Mutating a helical minibinder against an importin N-terminal domain-containing protein

The target is an importin N-terminal domain-containing protein from Euteleostomi, and the sequence used here may cover just one domain of it. The site is a helical surface that mixes nonpolar side chains with polar and charged ones.

Target sequence: MEGGKPSLALVYQAVQALYHDPDPAGKERASVWLGELQRSMYAWEISDQLLQLKQDVESCYFAAQTMKMKIQTSFYELPADTHMSLRDSLLAHIENLKDLSPIIVTQLALAIADLALQMASWKGCVHTH

The starting binder, 63 residues in three helices: NLLEPLLAIFREILRKFKGRSGSGNSPEVKAVKKAFKKAIRRVANPDEDDEELEEEFEEELER

This is the structural model for those sequences.
């Protein structure tokens, strides 16, 4: 992400465009920009903030999907001393968000599961070295 | 093995939901069970993706 961490206002705008822009070109621009955000280091903090704020279903789904993807592809970005706090944070989020949408619950449960698997593999790798 | 951490974490999630509702058929419990099935399937077939969930969410928004 050029220019550093984007504001939450810009992220909400992009998520709204992704799902609700009537112009396919607007949806595509939002998708490209959000993809850049997701690949950045800022995705961890932004996703957690979106889940905590619980502003709307679109931003919560985007955050849950982003967290799952970052855990699957970019777990190495997490310092080892943050693994437990992230797990505890996601467990709190799924409890607080369980009434929004079953699809969001499924995404969060998958993210939490993927984190548990990554943490188990990390521990196994360290023990075998 | 990878099954033990999956079972442990899904039991933890389900405990948070069952303490209030008690229903095994609630939408949130069904959603967690769907995630568990996908996680097990992904361990067996790591190349699978979750495109289905994006399509389901977009349909939900249009209702």
């Amino acid at each position: 992400m050029e220019g550093g961490k984007p504001s939450l206002a810009l992220v909400y705008q992009a998520v709204q465009a992704l799902y609700h822009d009537p112009d396919p070109a607007g949806k595509e621009r939002a998708s490209v920009w959000l993809g850049e955000l997701q690949r950045s280091m800022y995705a961890w903090e932004i996703s957690d903030q979106l889940l905590q704020l619980k502003q709307d279903v679109e931003s919560c789904y985007f955050a849950a999907q982003t967290m799952k993807m970052k855990i699957q592809t970019s777990f190495y970005e997490l310092p080892a001393d943050t693994h437990m706090s992230l797990r505890d944070s996601l467990l709190a989020h799924i409890e607080n968000l369980k009434d929004l949408s079953p699809i969001i619950v499924t995404q969060l449960a998958l993210a939490i599961a993927d984190l548990a698997l990554q943490m188990a593999s990390w521990k196994g790798c360290v023990h075998t070295h | 093995n990878l099954l033990e951490p999956l079972l442990a974490i899904f039991r933890e999630i389900l405990r948070k939901f069952k303490g209030r509702s008690g229903s095994g058929n609630s939408p949130e419990v069904k959603a967690v069970k769907k995630a568990f099935k996908k996680a097990i399937r992904r361990v067996a077939n790591p190349d699978e993706d979750d495109e289905e969930l994006e399509e389901e969410f977009e349909e939900e928004l249009e209702r």

At the start, binder helix 1 lies along target residues including L91, I112, A113 and L117. Helix 2 crosses the target's T106 and L110, and helix 3 meets its Y19, Y61 and I103. All structures and outcomes here are computed predictions that have not been tested experimentally. Each design is made from, and compared with, the best one so far, called the reference.

1. K16R, in helix 1, is predicted to improve binding. The lysine rests against target L91. Arginine keeps that contact and also reaches target E95, lying against it and forming a salt bridge. Elsewhere, binder L53 gains a backbone hydrogen bond to target Y61. Extending the interface to E95 plausibly helps, although this comparison cannot separate the charge pairing from the added contact. This design becomes the reference.

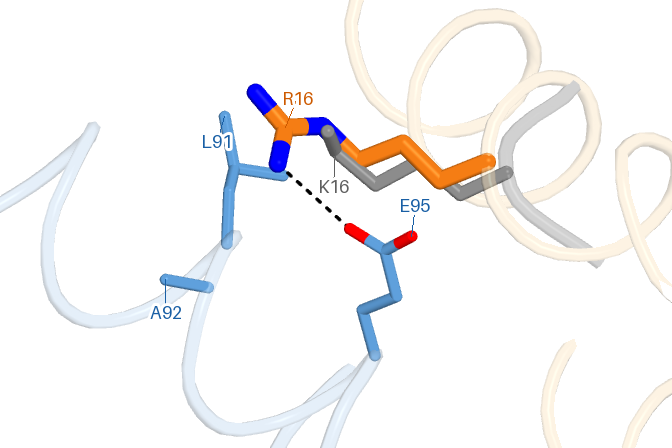
K16R beside target L91, A92 and E95, with the old side chain in gray, the new one in orange and target residues in blue. These views use one predicted model apiece and draw its polar contacts as dashes; a bond that most other predictions lack is treated as absent in the text.

2. L2K and I9M in helix 1, E28A in helix 2 and F57L in helix 3 are made together, and predicted affinity is higher. K2 only grazes target L117, which the leucine lay against. M9 keeps the isoleucine's contacts with target R87 and I112 but not those with L91, A113 and A116. In this model, L57 holds none of the phenylalanine's contacts with target Y19, V57, E58, Y61 and I103. A28 still touches target K98, and the change removes a negative charge from beside target D99. Relief of that repulsion may contribute, but the mostly thinner contacts do not explain the gain, and no single mutation can take the credit. All four are carried forward.

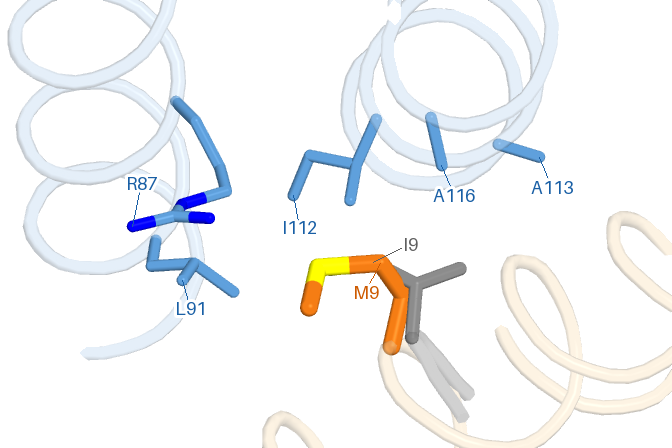
I9M with target R87, L91, I112, A113 and A116.

3. With A39R in helix 2, predicted affinity is higher. Alanine scarcely reaches target A113, whereas arginine stretches along L110, A113 and D114 and forms a salt bridge with D114. In this model, binder R42 gives up its own bridge to D114, and binder A31 loses touch with target P102 and T106. Arginine probably suits the position because its hydrocarbon stem covers nonpolar surface while its charged tip meets an acid. The mutation joins the reference.

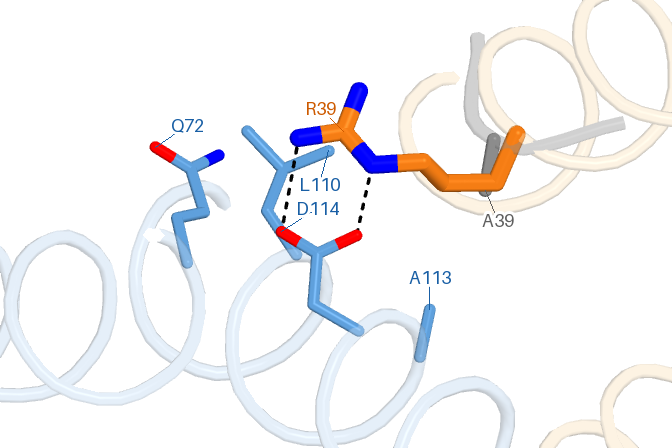
A39R with target Q72, L110, A113 and D114.

4. E12I, in helix 1, is predicted to improve binding. Both side chains lie against target L91, so the likely difference is chemical: isoleucine is a better neighbour for leucine than a carboxylate, which prefers to stay in water. Binder K2, M9 and A31 pick up target L117, A116 and P102, respectively, while binder F17, A28 and V43 let go of target E95, V105 and L117. This design is the new reference.

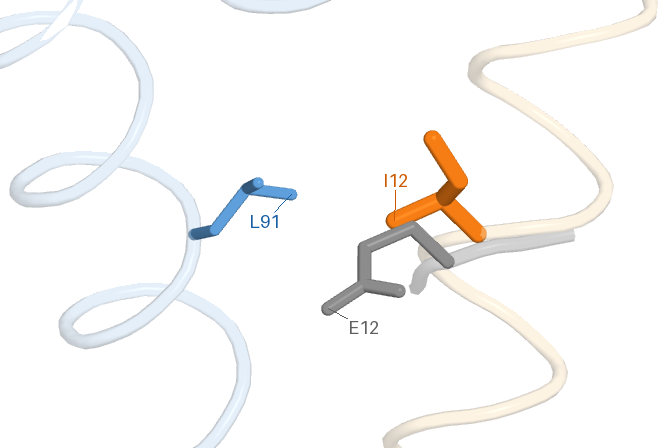
E12I next to target L91.

5. P27G gives lower predicted affinity. The binder's proline only brushes target P102, and glycine makes no lasting contact. Binder A28 gains target V105, but helix 3 loses the D50 salt bridge to target K68, the E54 hydrogen bond to target Q65 and the E58 contact with target Y61. Proline restricts the backbone and glycine frees it, so added flexibility may explain these distant losses. The reference keeps P27.

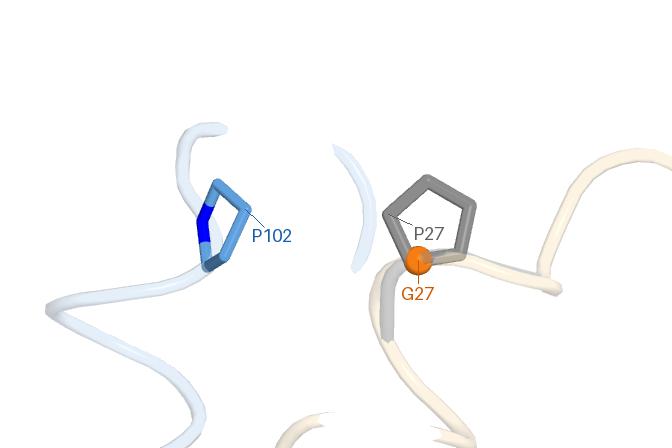
P27G next to target P102.

6. V32A, in helix 2, leaves predicted affinity about the same. Valine sits against target A109, while the shorter alanine only skims V105 and A109. Contact with target T106 passes from binder A31 to A35, suggesting that a small adjustment of the helix absorbs the change. The reference stands.

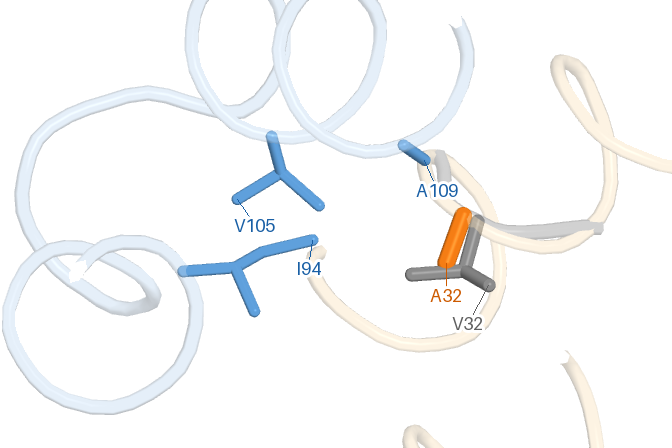
V32A with target I94, V105 and A109.

7. With E58R in helix 3, predicted affinity is essentially unchanged. The glutamate leans on target Y61 and hydrogen bonds to target Q65, whereas arginine retains only a glancing contact with Y61. Neither that hydrogen bond nor the negative charge appears essential here. The mutation is not adopted.

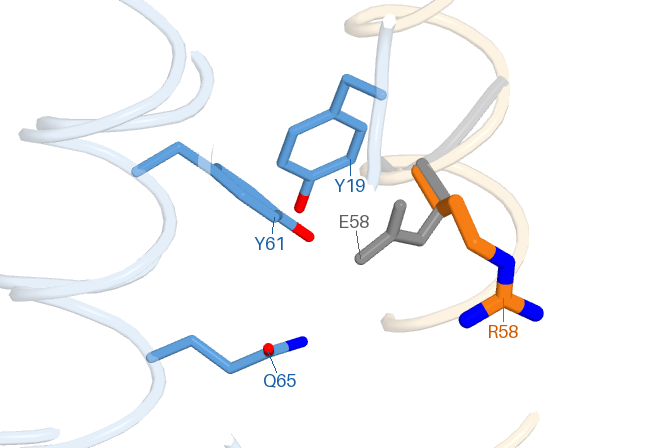
E58R with target Y19, Y61 and Q65.

8. L53I, in helix 3, is predicted to impair binding. Leucine touches target L110, but isoleucine finds no stable partner. Binder M9 and A31 also lose target A116 and P102, although binder F17 gains target E95. The two side chains have the same size and similar hydrophobicity, so shape is the likely cause: isoleucine branches next to the backbone and may not reach L110 in the same way. L53 stays.

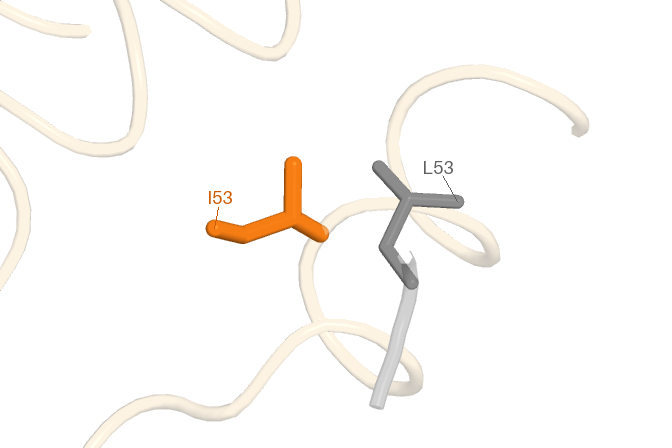
L53I, with the old binder overlaid on the new pose and no target residue near enough to draw.

9. For L6M, in helix 1, predicted affinity is lower. Methionine meets the same target residues as leucine, A113 and L117, so its own contacts do not explain the result. Nearby, binder K2 and M9 lose target L117 and A116, and farther off binder E58 loses its hydrogen bond to target Q65. The branched, less flexible leucine may seat this end of the helix more firmly. The reference is unchanged.

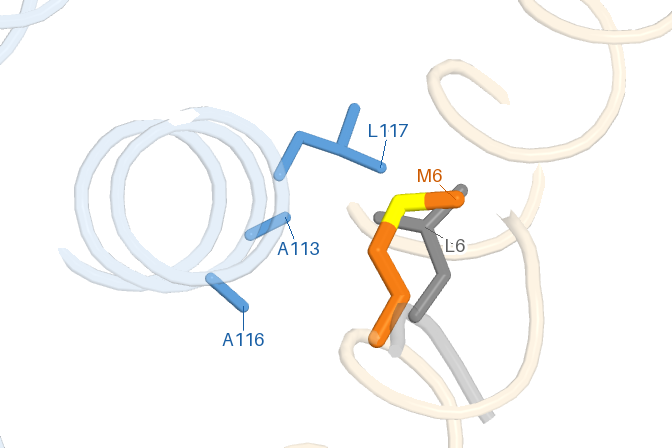
L6M with target A113, A116 and L117.

10. R16M, in helix 1, makes no clear difference to predicted affinity. Methionine lies against target L91 and E95 but cannot form arginine's salt bridge. Binder M9, I12 and V32 lose their contacts with target A116, L91 and A109. The salt bridge therefore looks dispensable, and reaching E95 may matter more than pairing with its charge. The reference retains R16.

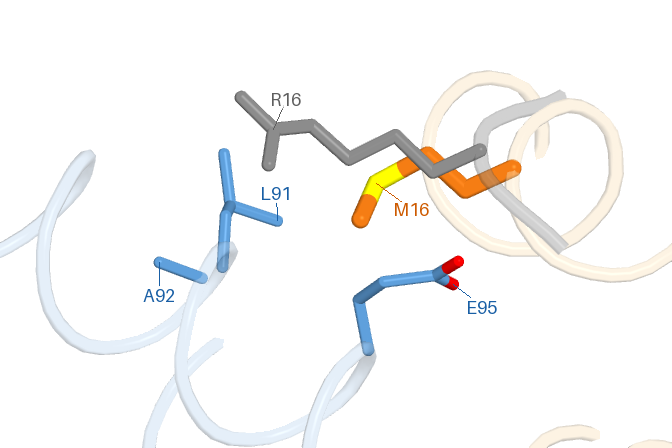
R16M with target L91, A92 and E95.

11. The combination of R20L in helix 1, F36W and R42A in helix 2, and E60Q in helix 3 has far lower predicted affinity. L20 makes a new contact with target K98, and W36 adds target I112 to the phenylalanine's A109 and A113. However, A42 cannot form the salt bridge to target D114 that R42 makes in the current reference, and Q60 loses target I103. The bridge from binder D50 to target K68 also disappears. Lost charge pairs or crowding by the larger tryptophan could be responsible, but the effects cannot be separated. None of the four is kept.

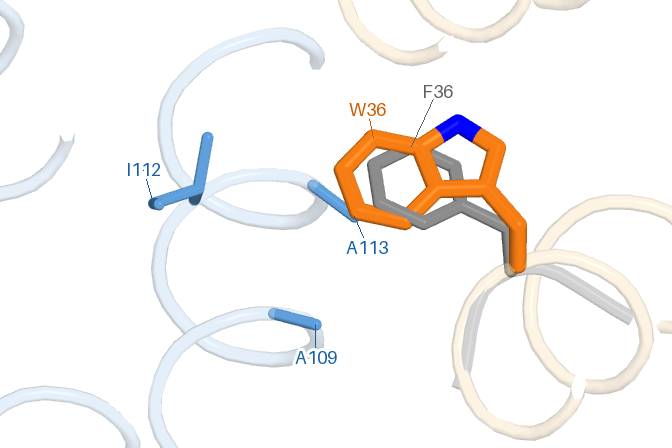
F36W with target A109, I112 and A113.

12. P5A and R16I in helix 1, K38L in helix 2 and E56L in helix 3 are together predicted to impair binding severely. A5 keeps target A116 but loses A120. I16 touches target E95, without the salt bridge or the contact with L91. Binder positions 38 and 56 have no consistent target partner before or after. The binder shifts on the target, and its D50 no longer pairs with target K68. Replacing charged residues with leucines that find nothing on the target to cover may contribute, though no mutation is tested alone. The reference stands.

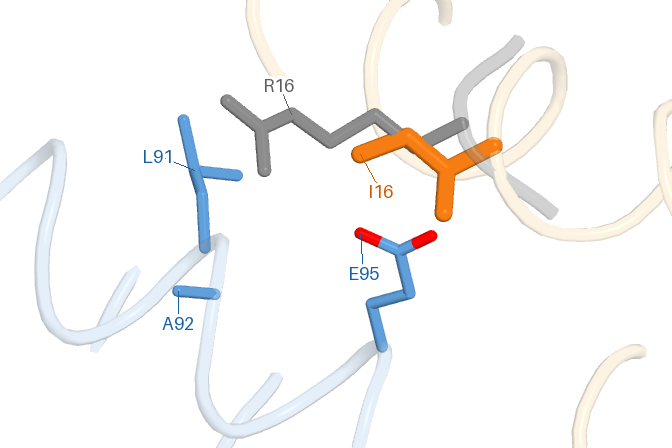
R16I with target L91, A92 and E95.

13. With P5I and L6V in helix 1, F36M in helix 2 and E54K in helix 3, predicted affinity is much lower. I5 trades target A120 for L117, and the shorter V6 loses target A113. M36 gives up the ring's contacts with target A109 and A113, which binder F10 now touches. K54 loses the glutamate's hydrogen bonds to target Q65 and Q107 and its salt bridge to K68. Reversing a charge that paired with a lysine is a plausible cause, but so is the disturbed packing around A113. All four mutations are discarded.

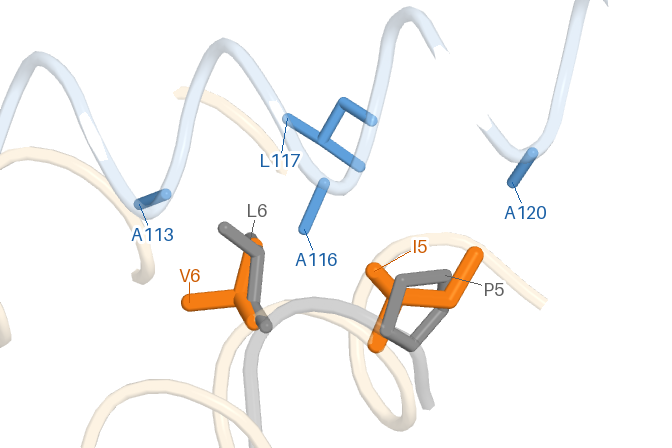
P5I and L6V with target A113, A116, L117 and A120.

14. E58I, in helix 3, is predicted to impair binding. Isoleucine holds neither target Y61 nor Q65. Binder M9 loses target A116 and binder D50 loses its bridge to target K68, while binder A28 and V43 gain target V105 and L117. Since arginine also lacks the Q65 hydrogen bond and is tolerated, the cost more likely comes from placing a stiff, nonpolar side chain where a flexible, charged one fits. The binder keeps E58.

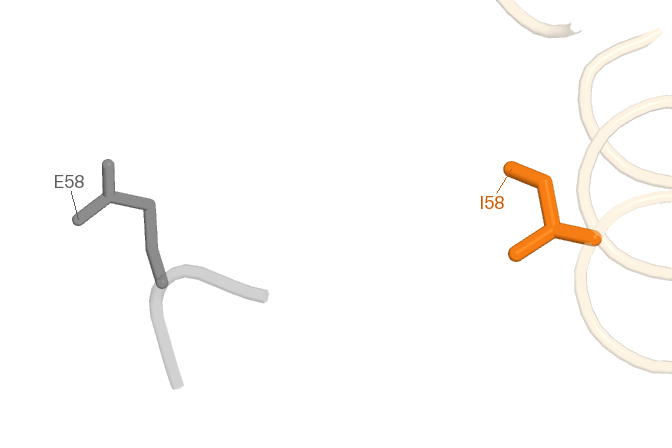
E58I, with the old binder superimposed on the new pose and no target residue close enough to show.

15. L61V, in helix 3, lowers predicted affinity. Leucine nestles among target Y19, E58, Y61 and I103, and valine maintains none of these contacts. Binder M9, A31 and V32 also lose contacts, although A28 and V43 gain some. Valine is probably too short to anchor the end of the helix in this patch. L61 remains in the reference.

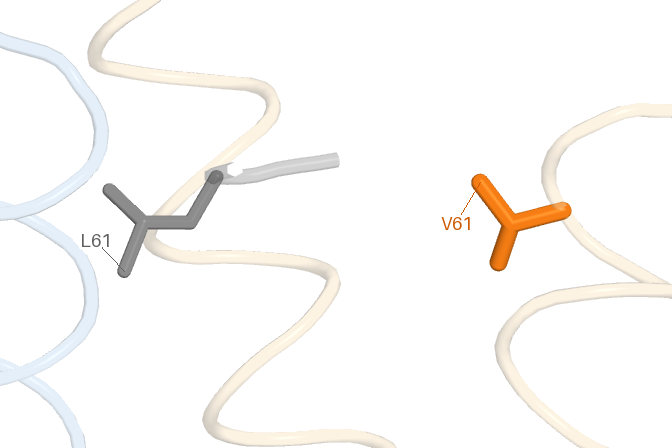
L61V, with the old binder overlaid on the new pose and no target residue within drawing range.

16. After R16T in helix 1, predicted affinity is about level with the reference. Threonine touches target E95 but gives up the salt bridge and the contact with target L91. Like methionine, it suggests that this position needs no positive charge. Contact with E95 is what arginine, methionine and threonine share and the starting lysine lacks. The mutation is not carried forward.

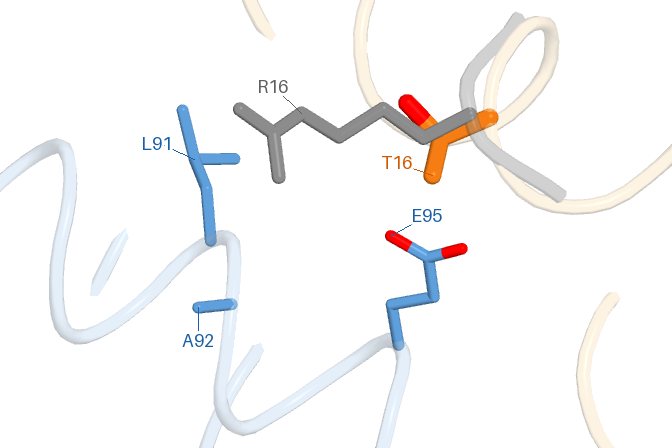
R16T with target L91, A92 and E95.

17. E58Y, in helix 3, is predicted to impair binding. Tyrosine loses the glutamate's contacts with target Y61 and Q65 and settles against nothing else on the target. Binder M9 and A31 lose target A116 and P102, while binder V43 gains target L117. Together with the arginine and isoleucine results, this suggests that a flexible side chain of either charge suits the position better than a branched or aromatic one. The reference is retained.

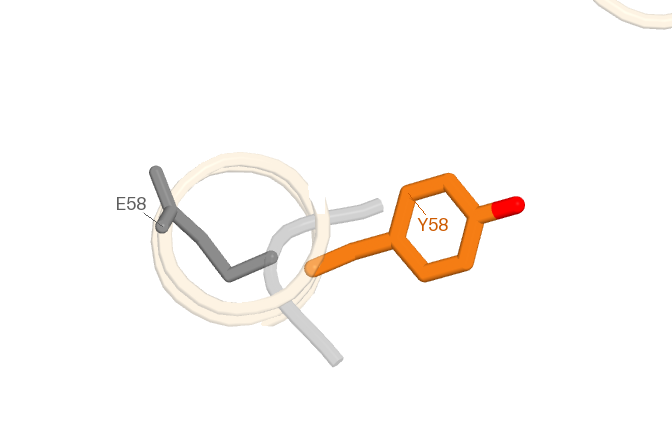
E58Y, with the old binder superimposed on the new pose and no target residue near enough to draw.

The best design overall is design 4, which carries L2K, I9M, E12I, K16R, E28A, A39R and F57L. Its predicted affinity is far higher than that of the starting binder, and its interface is modelled with confidence. In this complex, binder L57 does lie against target Y61, I103, T106 and Q107, and both R39 and R42 pair with target D114.

Final sequence: NKLEPLLAMFRIILRRFKGRSGSGNSPAVKAVKKAFKKRIRRVANPDEDDEELEEELEEELER

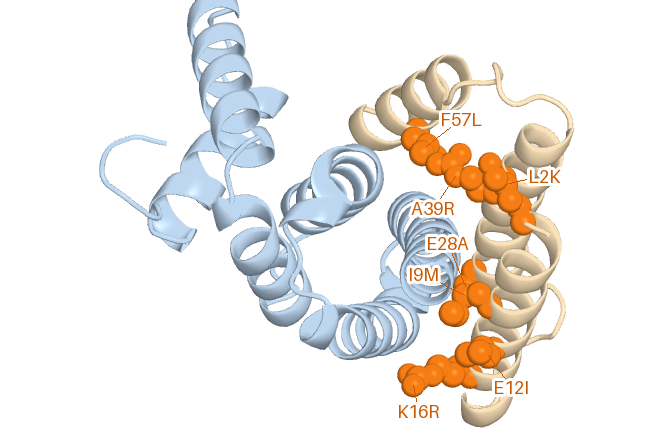
The whole final complex, with the target in pale blue, the binder in pale orange and the side chains that differ from the start as orange spheres.

The predictions favor a binder that covers this target's nonpolar surface with side chains of matching shape. On helix 1, P5, L6, M9, I12, I13 and F17 cover the stretch from target A120 and L117 to L91 and I94, with leucine preferred to methionine at 6 and isoleucine to glutamate at 12. On helix 2, A31, A35 and F36 cover the stretch from target P102 to A113. On helix 3, leucine is favored at 53, against target L110, and at 61, against target Y19, Y61 and I103.

Around that surface, the predictions favor complementary charge, most clearly an arginine at binder position 39 facing target D114. Binder R42 also meets D114, and binder D50 and E54 meet target K68, though none of these three is tested alone. Position 16 does better with arginine than lysine but accepts methionine or threonine, and position 32 accepts alanine. The changes predicted to be worth avoiding are glycine in place of P27, isoleucine at 53, valine at 61, and isoleucine or tyrosine at 58, along with the tested combinations that disturb packing and salt bridges together.